The target is a DUF3846 domain-containing protein from Faecalibacillus: MKILIKHPETKPEELEILKLDLQNLSALLECWDIEVIKRPPFDELDIIILADGDGKLRDKQYNFEMWHGGIDKTVLVGTVLFVGINKQDQWIGLSNEQINFVKESFK

The starting design is a 66-residue minibinder: GASREEIEAAVRQAVERARERLAASDDSERLLLMFFELSDGTWVQVDVRVTRDEVEVEPSEPFPLQ

Structure prediction before any mutation:
């Protein structure tokens, strides 16, 4: 299945992964405590963002930020993952349409 | 429908915010995905990448949200 990995100062890259389990995702994010970020427009497209829940405490490098309504900011640091989610709240691979949407946001 | 003026105002705000964020940091770059609700209830996404040398900005087409 495919997901997207985005490192600071790089564009999102496609990553083929055999299984979406906590051990694999924690290794990719270089963290133990995974934060799940569900924000528009990504969550309306069944895309969630995964990040290091302790990344700011560990002073990880700035990646990007999202702003809603001009004042509500979400700052992401360190490596992040873009992953699909189904109606059962299970983490799944991204479709081609979802991949294209994320890549367009960072092109 | 959403007016051209509203989208242009969103773009100006996004660029201004991106420059403020870069200036307040030691980073070489800031990437902002900014989401604005327009008067007709649709949304626009304005993506900004700012560095010391350049500003890249791209508004989306307006889209509905729930």
């Amino acid at each position: 299945m495919k997901i997207l990995i985005k490192h600071p100062e790089t564009k999102p890259e496609e990553l083929e992964i055999l299984k979406l389990d906590l051990q694999n995702l924690s290794a990719l994010l270089e963290c133990w405590d995974i934060e799940v970020i569900k924000r528009p427009p990504f969550d309306e497209l069944d895309i969630i963002i995964l990040a290091d829940g302790d990344g700011k405490l560990r002073d990880k490098q700035y990646n990007f930020e999202m702003w809603h309504g001009g004042i509500d900011k979400t700052v992401l640091v360190g490596t992040v993952l873009f992953v699909g989610i189904n109606k059962q709240d299970q983490w799944i691979g991204l479709s081609n349409e979802q991949i294209n949407f994320v890549k367009e946001s960072f092109k | 429908g959403a007016s051209r003026e509203e989208i242009e105002a969103a773009v100006r705000q996004a660029v201004e915010r991106a420059r403020e964020r870069l200036a307040a940091s030691d980073d070489s770059e800031r990437l902002l995905l900014m989401f604005f609700e327009l008067s007709d209830g649709t949304w626009v996404q304005v993506d900004v990448r700012v560095t010391r040398d350049e500003v890249e900005v791209e508004p989306s087409e307006p889209f509905p949200l729930q």

The site centres on a target strand that includes Phe64, Glu65, Met66, Trp67 and His68, followed by a loop at Gly69 and Gly70. Nearby target helices supply Pro41, Phe42, Glu44, Ser105 and Phe106. The binder's first strand pairs with the target strand through backbone hydrogen bonds, and its helix lies against the target's Trp67.

All structures and binding effects described here are inferred by computation, and none has been observed experimentally. Each trial makes replacements in the reference, the best binder so far, which is initially the starting design.

What does Glu58Gln do in the binder's third strand? Predicted binding is essentially unchanged, and the reference stays. Glu58 forms a salt bridge with the target's Lys107 but also lies near its like-charged Glu104. Neutral glutamine gives up both and only grazes Lys107, so the lost attraction and relieved repulsion may cancel.

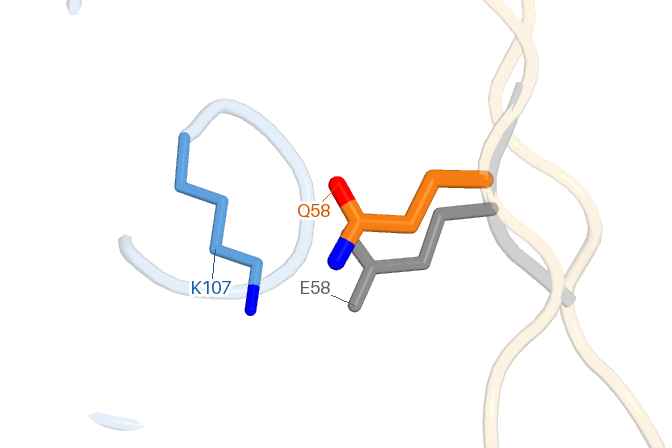
Glu58Gln near the target's Lys107, with the old side chain in gray, the new one in orange and target residues in blue. These views use one predicted model apiece and draw its polar contacts as dashes; the description keeps to bonds found in a majority of the models.

How does Met34Gly, in the first strand, fare? It is predicted to weaken binding greatly and is dropped. Methionine rests on the target's Trp67, which glycine, lacking a side chain, hardly reaches. The likely cost is lost hydrophobic packing, perhaps compounded by a more flexible strand.

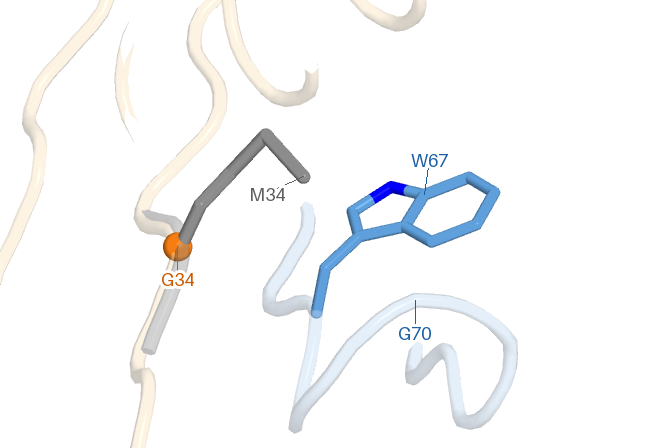
Met34Gly with the target's Trp67 and Gly70.

What follows from Leu33Tyr + Leu65Arg? The modelled interaction gets much weaker, and neither is kept. In the first strand, Leu33 packs against the target's Phe42, Phe64, Met66, Ser105 and Phe106. The binder shifts, and tyrosine keeps only Phe106 of these, reaches the target's Lys6 and loses a backbone bond to Trp67. In the binder's tail, Arg65 loses leucine's contact with the target's Glu44. Tyrosine may be too large and polar for its niche, though either replacement could be responsible.

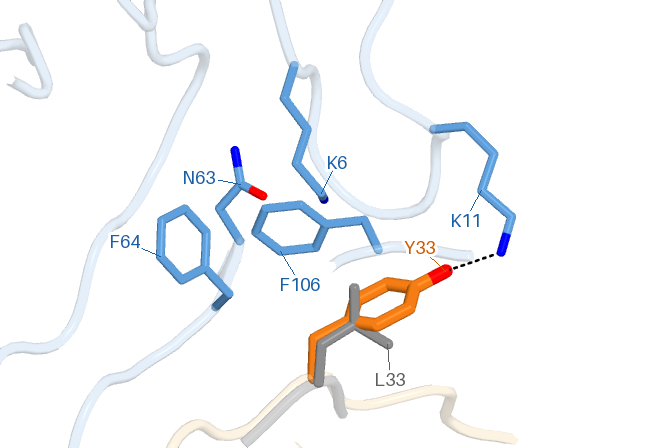
Leu33Tyr with the target's Lys6, Phe64 and Phe106, the old binder laid onto the new pose.

What about Met34Phe? This is predicted to strengthen binding, and the variant becomes the reference. Both side chains pack on the target's Trp67, but a rigid aromatic ring plausibly makes a better partner for the broad indole than a flexible methionine does. The gain comes even though the binder's Leu33 stops packing on the target's Ser105.

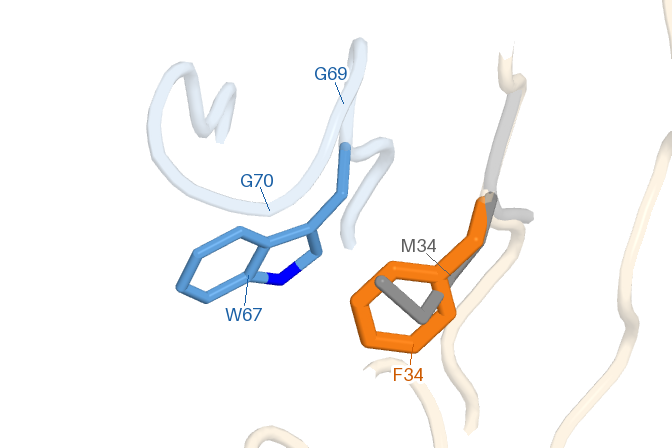
Met34Phe with the target's Trp67, Gly69 and Gly70.

How does Leu31Val + Phe34Met compare? The modelled interaction is about as strong as before, so the reference keeps Leu31 and Phe34. In the first strand, valine preserves leucine's packing on the target's Phe64 and Phe106 and its backbone bonds. Met34 still meets the target's Trp67, while the binder's Leu33 gains packing on the target's Phe42, Met66 and Ser105. Either that offsets the loss of the ring, or phenylalanine's advantage is modest.

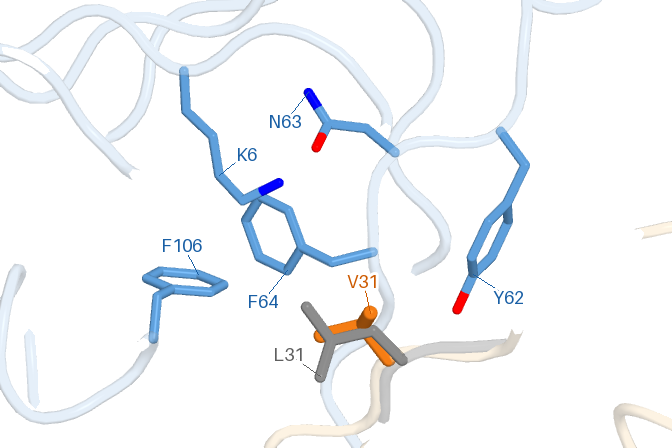
Leu31Val with the target's Tyr62, Phe64 and Phe106.

What happens with Asp27Ala + Glu58Trp? Binding is predicted to weaken sharply, and both are discarded. In the reference, the loop residue Asp27 brushes the target's Tyr62 and Glu58 pairs with its Lys107. The variant has no reliable docked arrangement, so its contacts cannot be read. Since Gln58 is tolerated earlier, the lost salt bridge seems an insufficient cause; tryptophan's bulk or the altered loop may matter more.

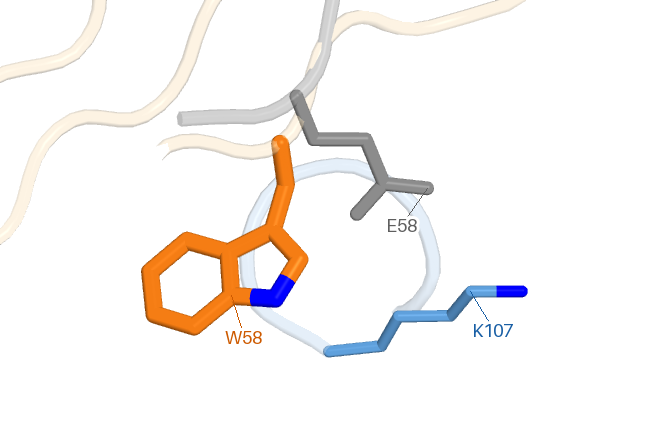
Glu58Trp near the target's Lys107.

What is the effect of Phe35Met, in the first strand? The modelled interaction gets far weaker, and Phe35 stays. Its ring packs against the target's Pro41, Met66 and His68, while its backbone bonds to Trp67 and Gly69. With methionine the binder cannot be placed with confidence, which suggests that the ring's shape anchors this end of the paired strands.

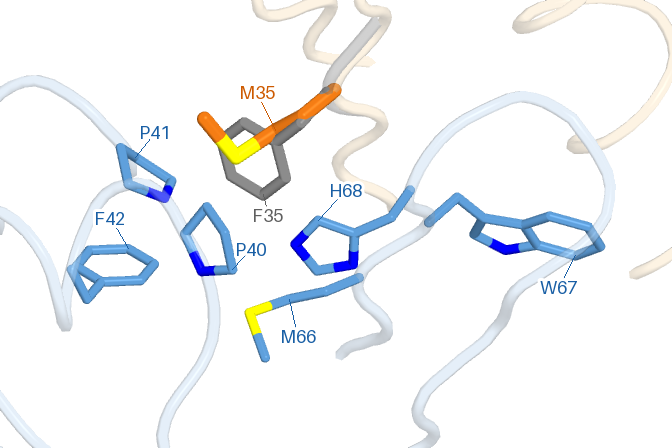
Phe35Met with the target's Pro41, Met66 and His68, the variant laid onto the earlier design's pose.

Where does Gln13His + Leu65Val lead? The pair is predicted to weaken binding substantially and is set aside. In the helix, Gln13 touches the target's Gly70, whereas histidine finds no lasting partner. Val65 retains leucine's packing on the target's Pro41 and Glu44. The visible loss is at position 13, but the shorter side chain at 65 could also contribute.

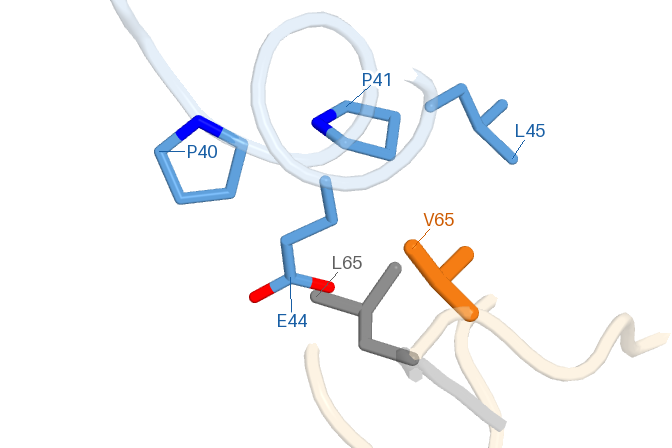
Leu65Val with the target's Pro40, Pro41 and Glu44.

What comes of Arg21Gly + Gln66Asn? Predicted binding holds roughly level, and the reference stands. The helix's Arg21 packs on the target's Glu65, Trp67 and Lys73 and forms a salt bridge with Glu65. Glycine loses all this, and the binder's Asn66 loses a faint contact with the target's Glu44. Relief of repulsion from Lys73, and a new hydrogen bond from the binder's Arg49 to the target's Lys107 backbone, may compensate.

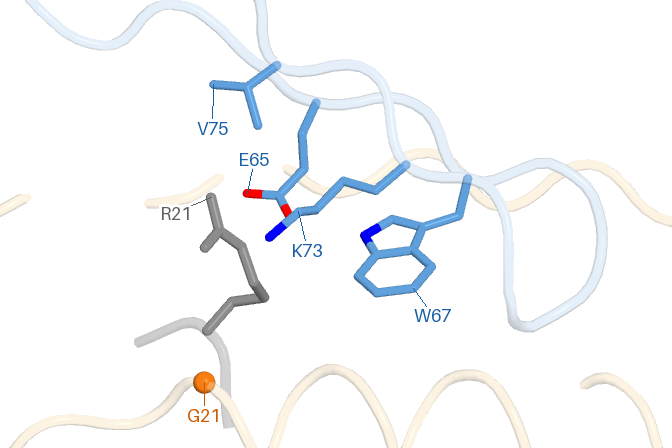
Arg21Gly with the target's Glu65, Trp67 and Lys73.

How does the binder respond to Leu33Phe + Leu65Val? Its modelled interaction becomes much weaker, so neither is adopted. Phe33 keeps leucine's backbone bonds and its packing on the target's Phe64 and Phe106, and adds Ser105. Val65 holds the target's Glu44 but loses Pro41. These small differences do not explain so large a drop. Crowding at 33 would fit the tyrosine trial too, but both trials also replace Leu65.

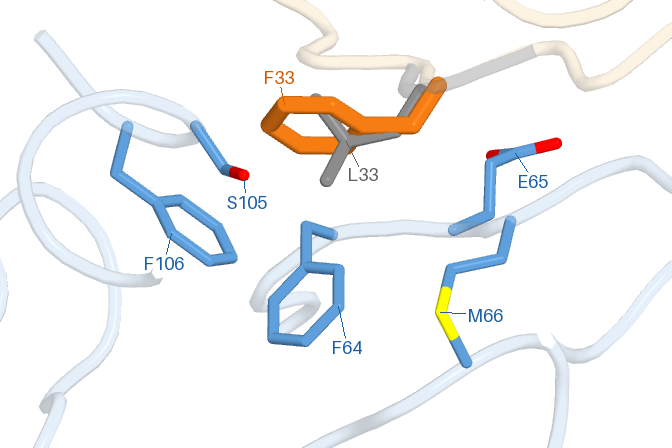
Leu33Phe with the target's Phe64, Ser105 and Phe106.

What does Arg17Tyr do in the helix? It is predicted to weaken binding by a wide margin, and it is not retained. Like arginine, tyrosine packs on the target's Trp67 and hydrogen-bonds to the Gly70 backbone, and it adds packing on Gly70. However, the binder's Arg21, Leu32 and Phe36 lose packing on the target's Lys73, Trp67 and Gly69, respectively. The stiff ring may gain its place at its neighbours' expense.

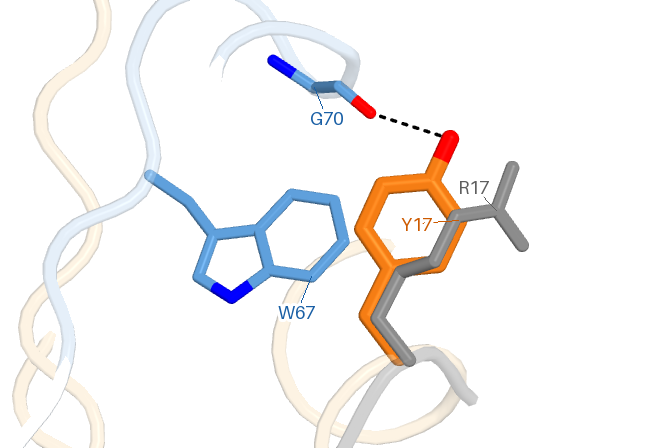
Arg17Tyr with the target's Trp67 and Gly70.

And Arg21Val? The modelled interaction gets weaker, leaving Arg21 in place. Valine still touches the target's Trp67 but loses the Glu65 salt bridge and the packing on Lys73. Glycine loses these too without a net penalty, so arginine appears helpful but dispensable. The compensating bond from the binder's Arg49 may account for the difference.

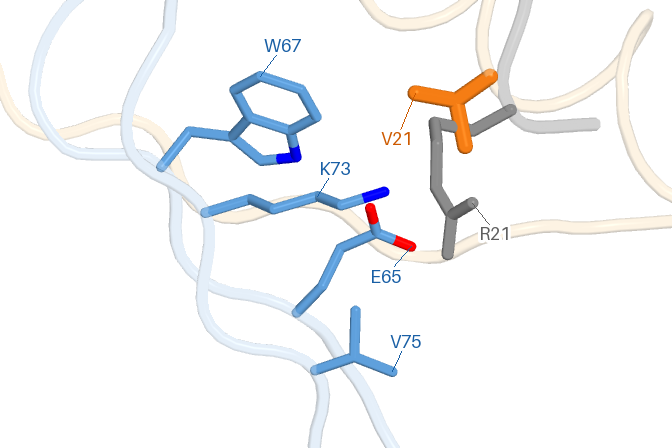
Arg21Val with the target's Glu65, Trp67 and Lys73.

What results from Gln13His + Gln45Thr? Binding is predicted to weaken markedly, and the reference is unchanged. His13 again gives up the contact with the target's Gly70, while in the second strand Thr45, like glutamine, only skims the target's Ser105. Two large losses now share His13, which makes it a suspect, although it is never tested alone.

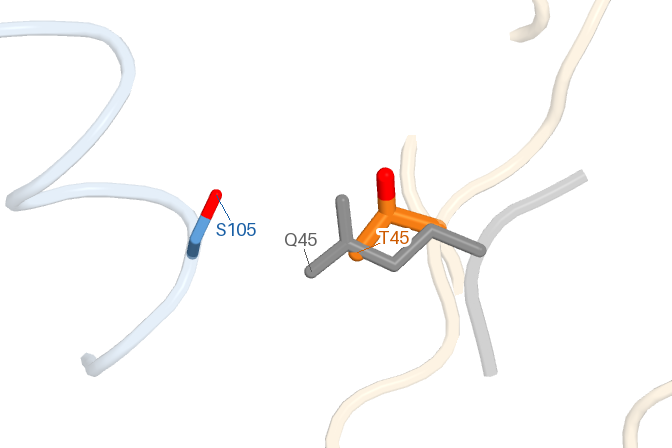
Gln45Thr with the target's Ser105.

How does Arg17Ile + Asp47Asn turn out? The modelled interaction gets stronger, and both enter the reference. Isoleucine gives up arginine's hydrogen bond but packs on the target's Trp67 and Gly70, with less bulk than tyrosine. In the second strand, Asp47 scarcely meets the target's Ser105, whereas asparagine, whose amide can donate a hydrogen bond, bonds to that residue's backbone. The binder's Leu32 loses contact with Trp67. Either replacement, or both, may supply the gain.

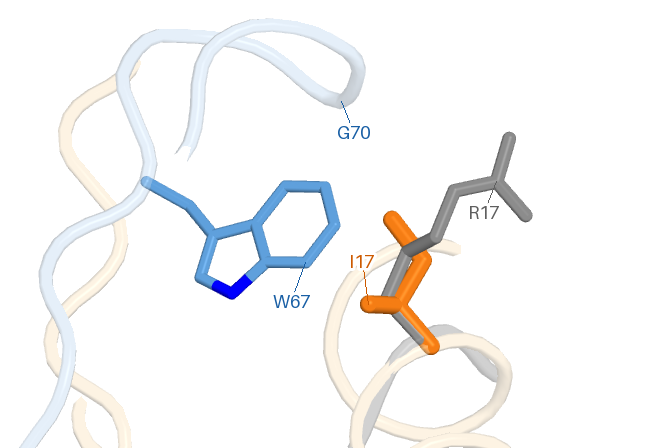
Arg17Ile with the target's Trp67 and Gly70.

What does Leu32Ile bring to the first strand? It is predicted to weaken binding, so Leu32 remains. Isoleucine keeps the packing on the target's Glu65 and adds Trp67, but the binder's Arg21 and Phe35 lose packing on the target's Glu65 and Phe42, respectively. Branching closer to the backbone may disturb the fit around it.

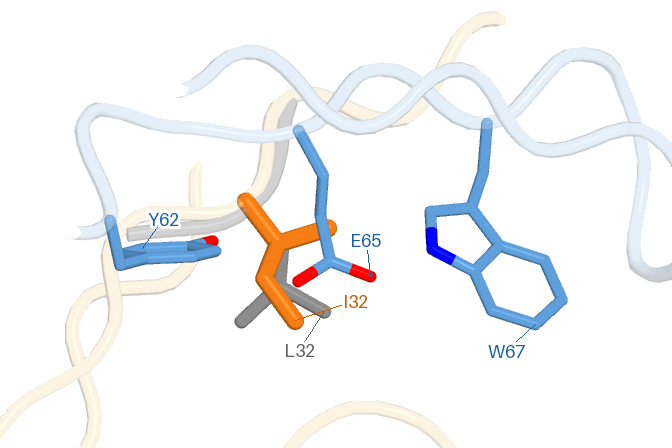
Leu32Ile with the target's Tyr62, Glu65 and Trp67.

What happens with Phe34Gly? The modelled interaction weakens, and Phe34 is retained. Contact with the target's Trp67 nearly vanishes. The binder's Leu32 and Leu33 gain some packing, but its Arg21, Phe35 and Gln45 each lose a contact. As with Met34Gly, the target's indole seems to need a substantial side chain here.

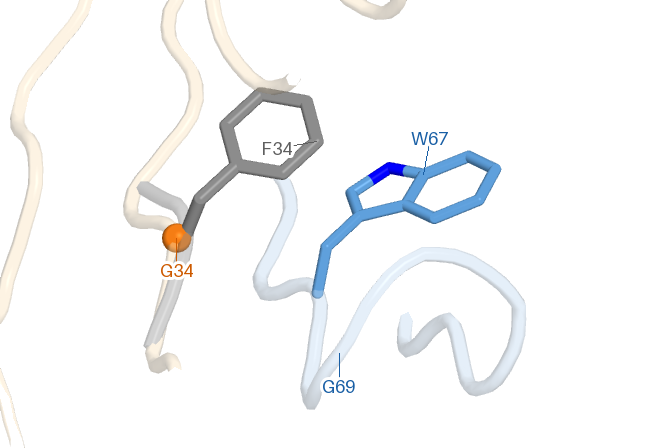
Phe34Gly with the target's Trp67 and Gly69.

How does Arg30Ala, early in the first strand, fare? Binding is predicted to weaken, and the replacement is dropped. Alanine still touches the target's Tyr62 but cannot form arginine's salt bridge with Glu65. The binder's Arg21 also slips away from the target's Trp67 and Lys73. A few new contacts elsewhere apparently do not make up for these losses.

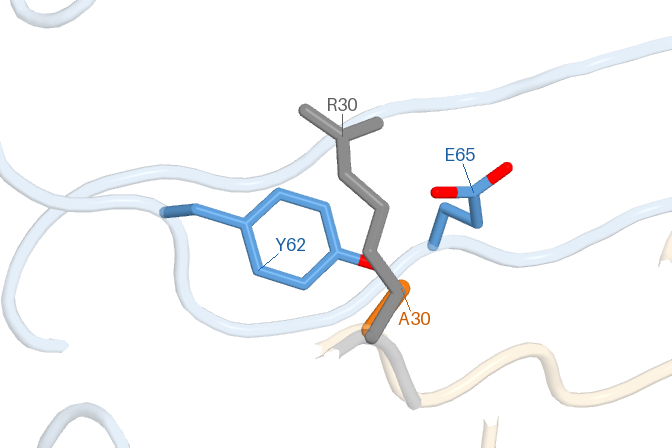
Arg30Ala with the target's Tyr62 and Glu65.

The best design overall carries Arg17Ile + Met34Phe + Asp47Asn and is predicted to bind much more strongly than the start, with a confidently modelled interface: GASREEIEAAVRQAVEIARERLAASDDSERLLLFFFELSDGTWVQVNVRVTRDEVEVEPSEPFPLQ

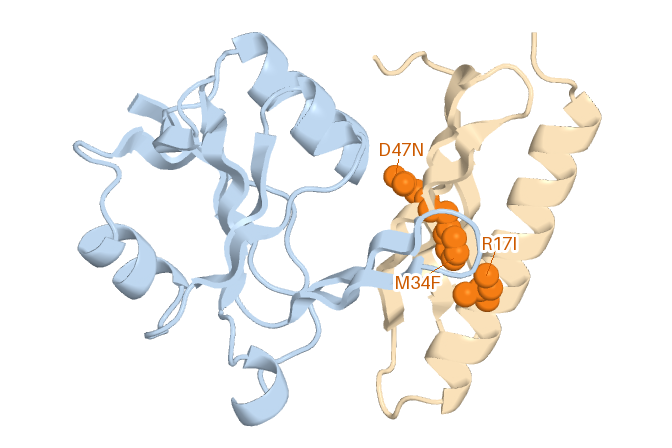
The whole final complex, with the target in pale blue, the binder in pale orange and side chains that differ from the start as orange spheres.

For this target, the predictions favor a binder strand at positions 31 to 35 that pairs with the target's backbone and presents well-fitted hydrophobic side chains. They favor phenylalanine at 35 against the target's Pro41, Phe42, Met66 and His68, and phenylalanine, or perhaps methionine, at 34 against its Trp67. Leucine suits 32 and 33, and leucine or valine suits 31. Around this core, they favor Arg30 and, less firmly, Arg21 facing the target's Glu65. Ile17 against the target's Trp67 and Asn47 beside its Ser105 are supported as a pair, while the charge at 58 appears optional.

The predictions argue against glycine at 34, methionine at 35, isoleucine at 32, tyrosine at 17, valine at 21 and alanine at 30. On evidence from paired replacements only, they also discourage aromatic rings at 33, histidine at 13, valine or arginine at 65, and tryptophan at 58 together with alanine at 27.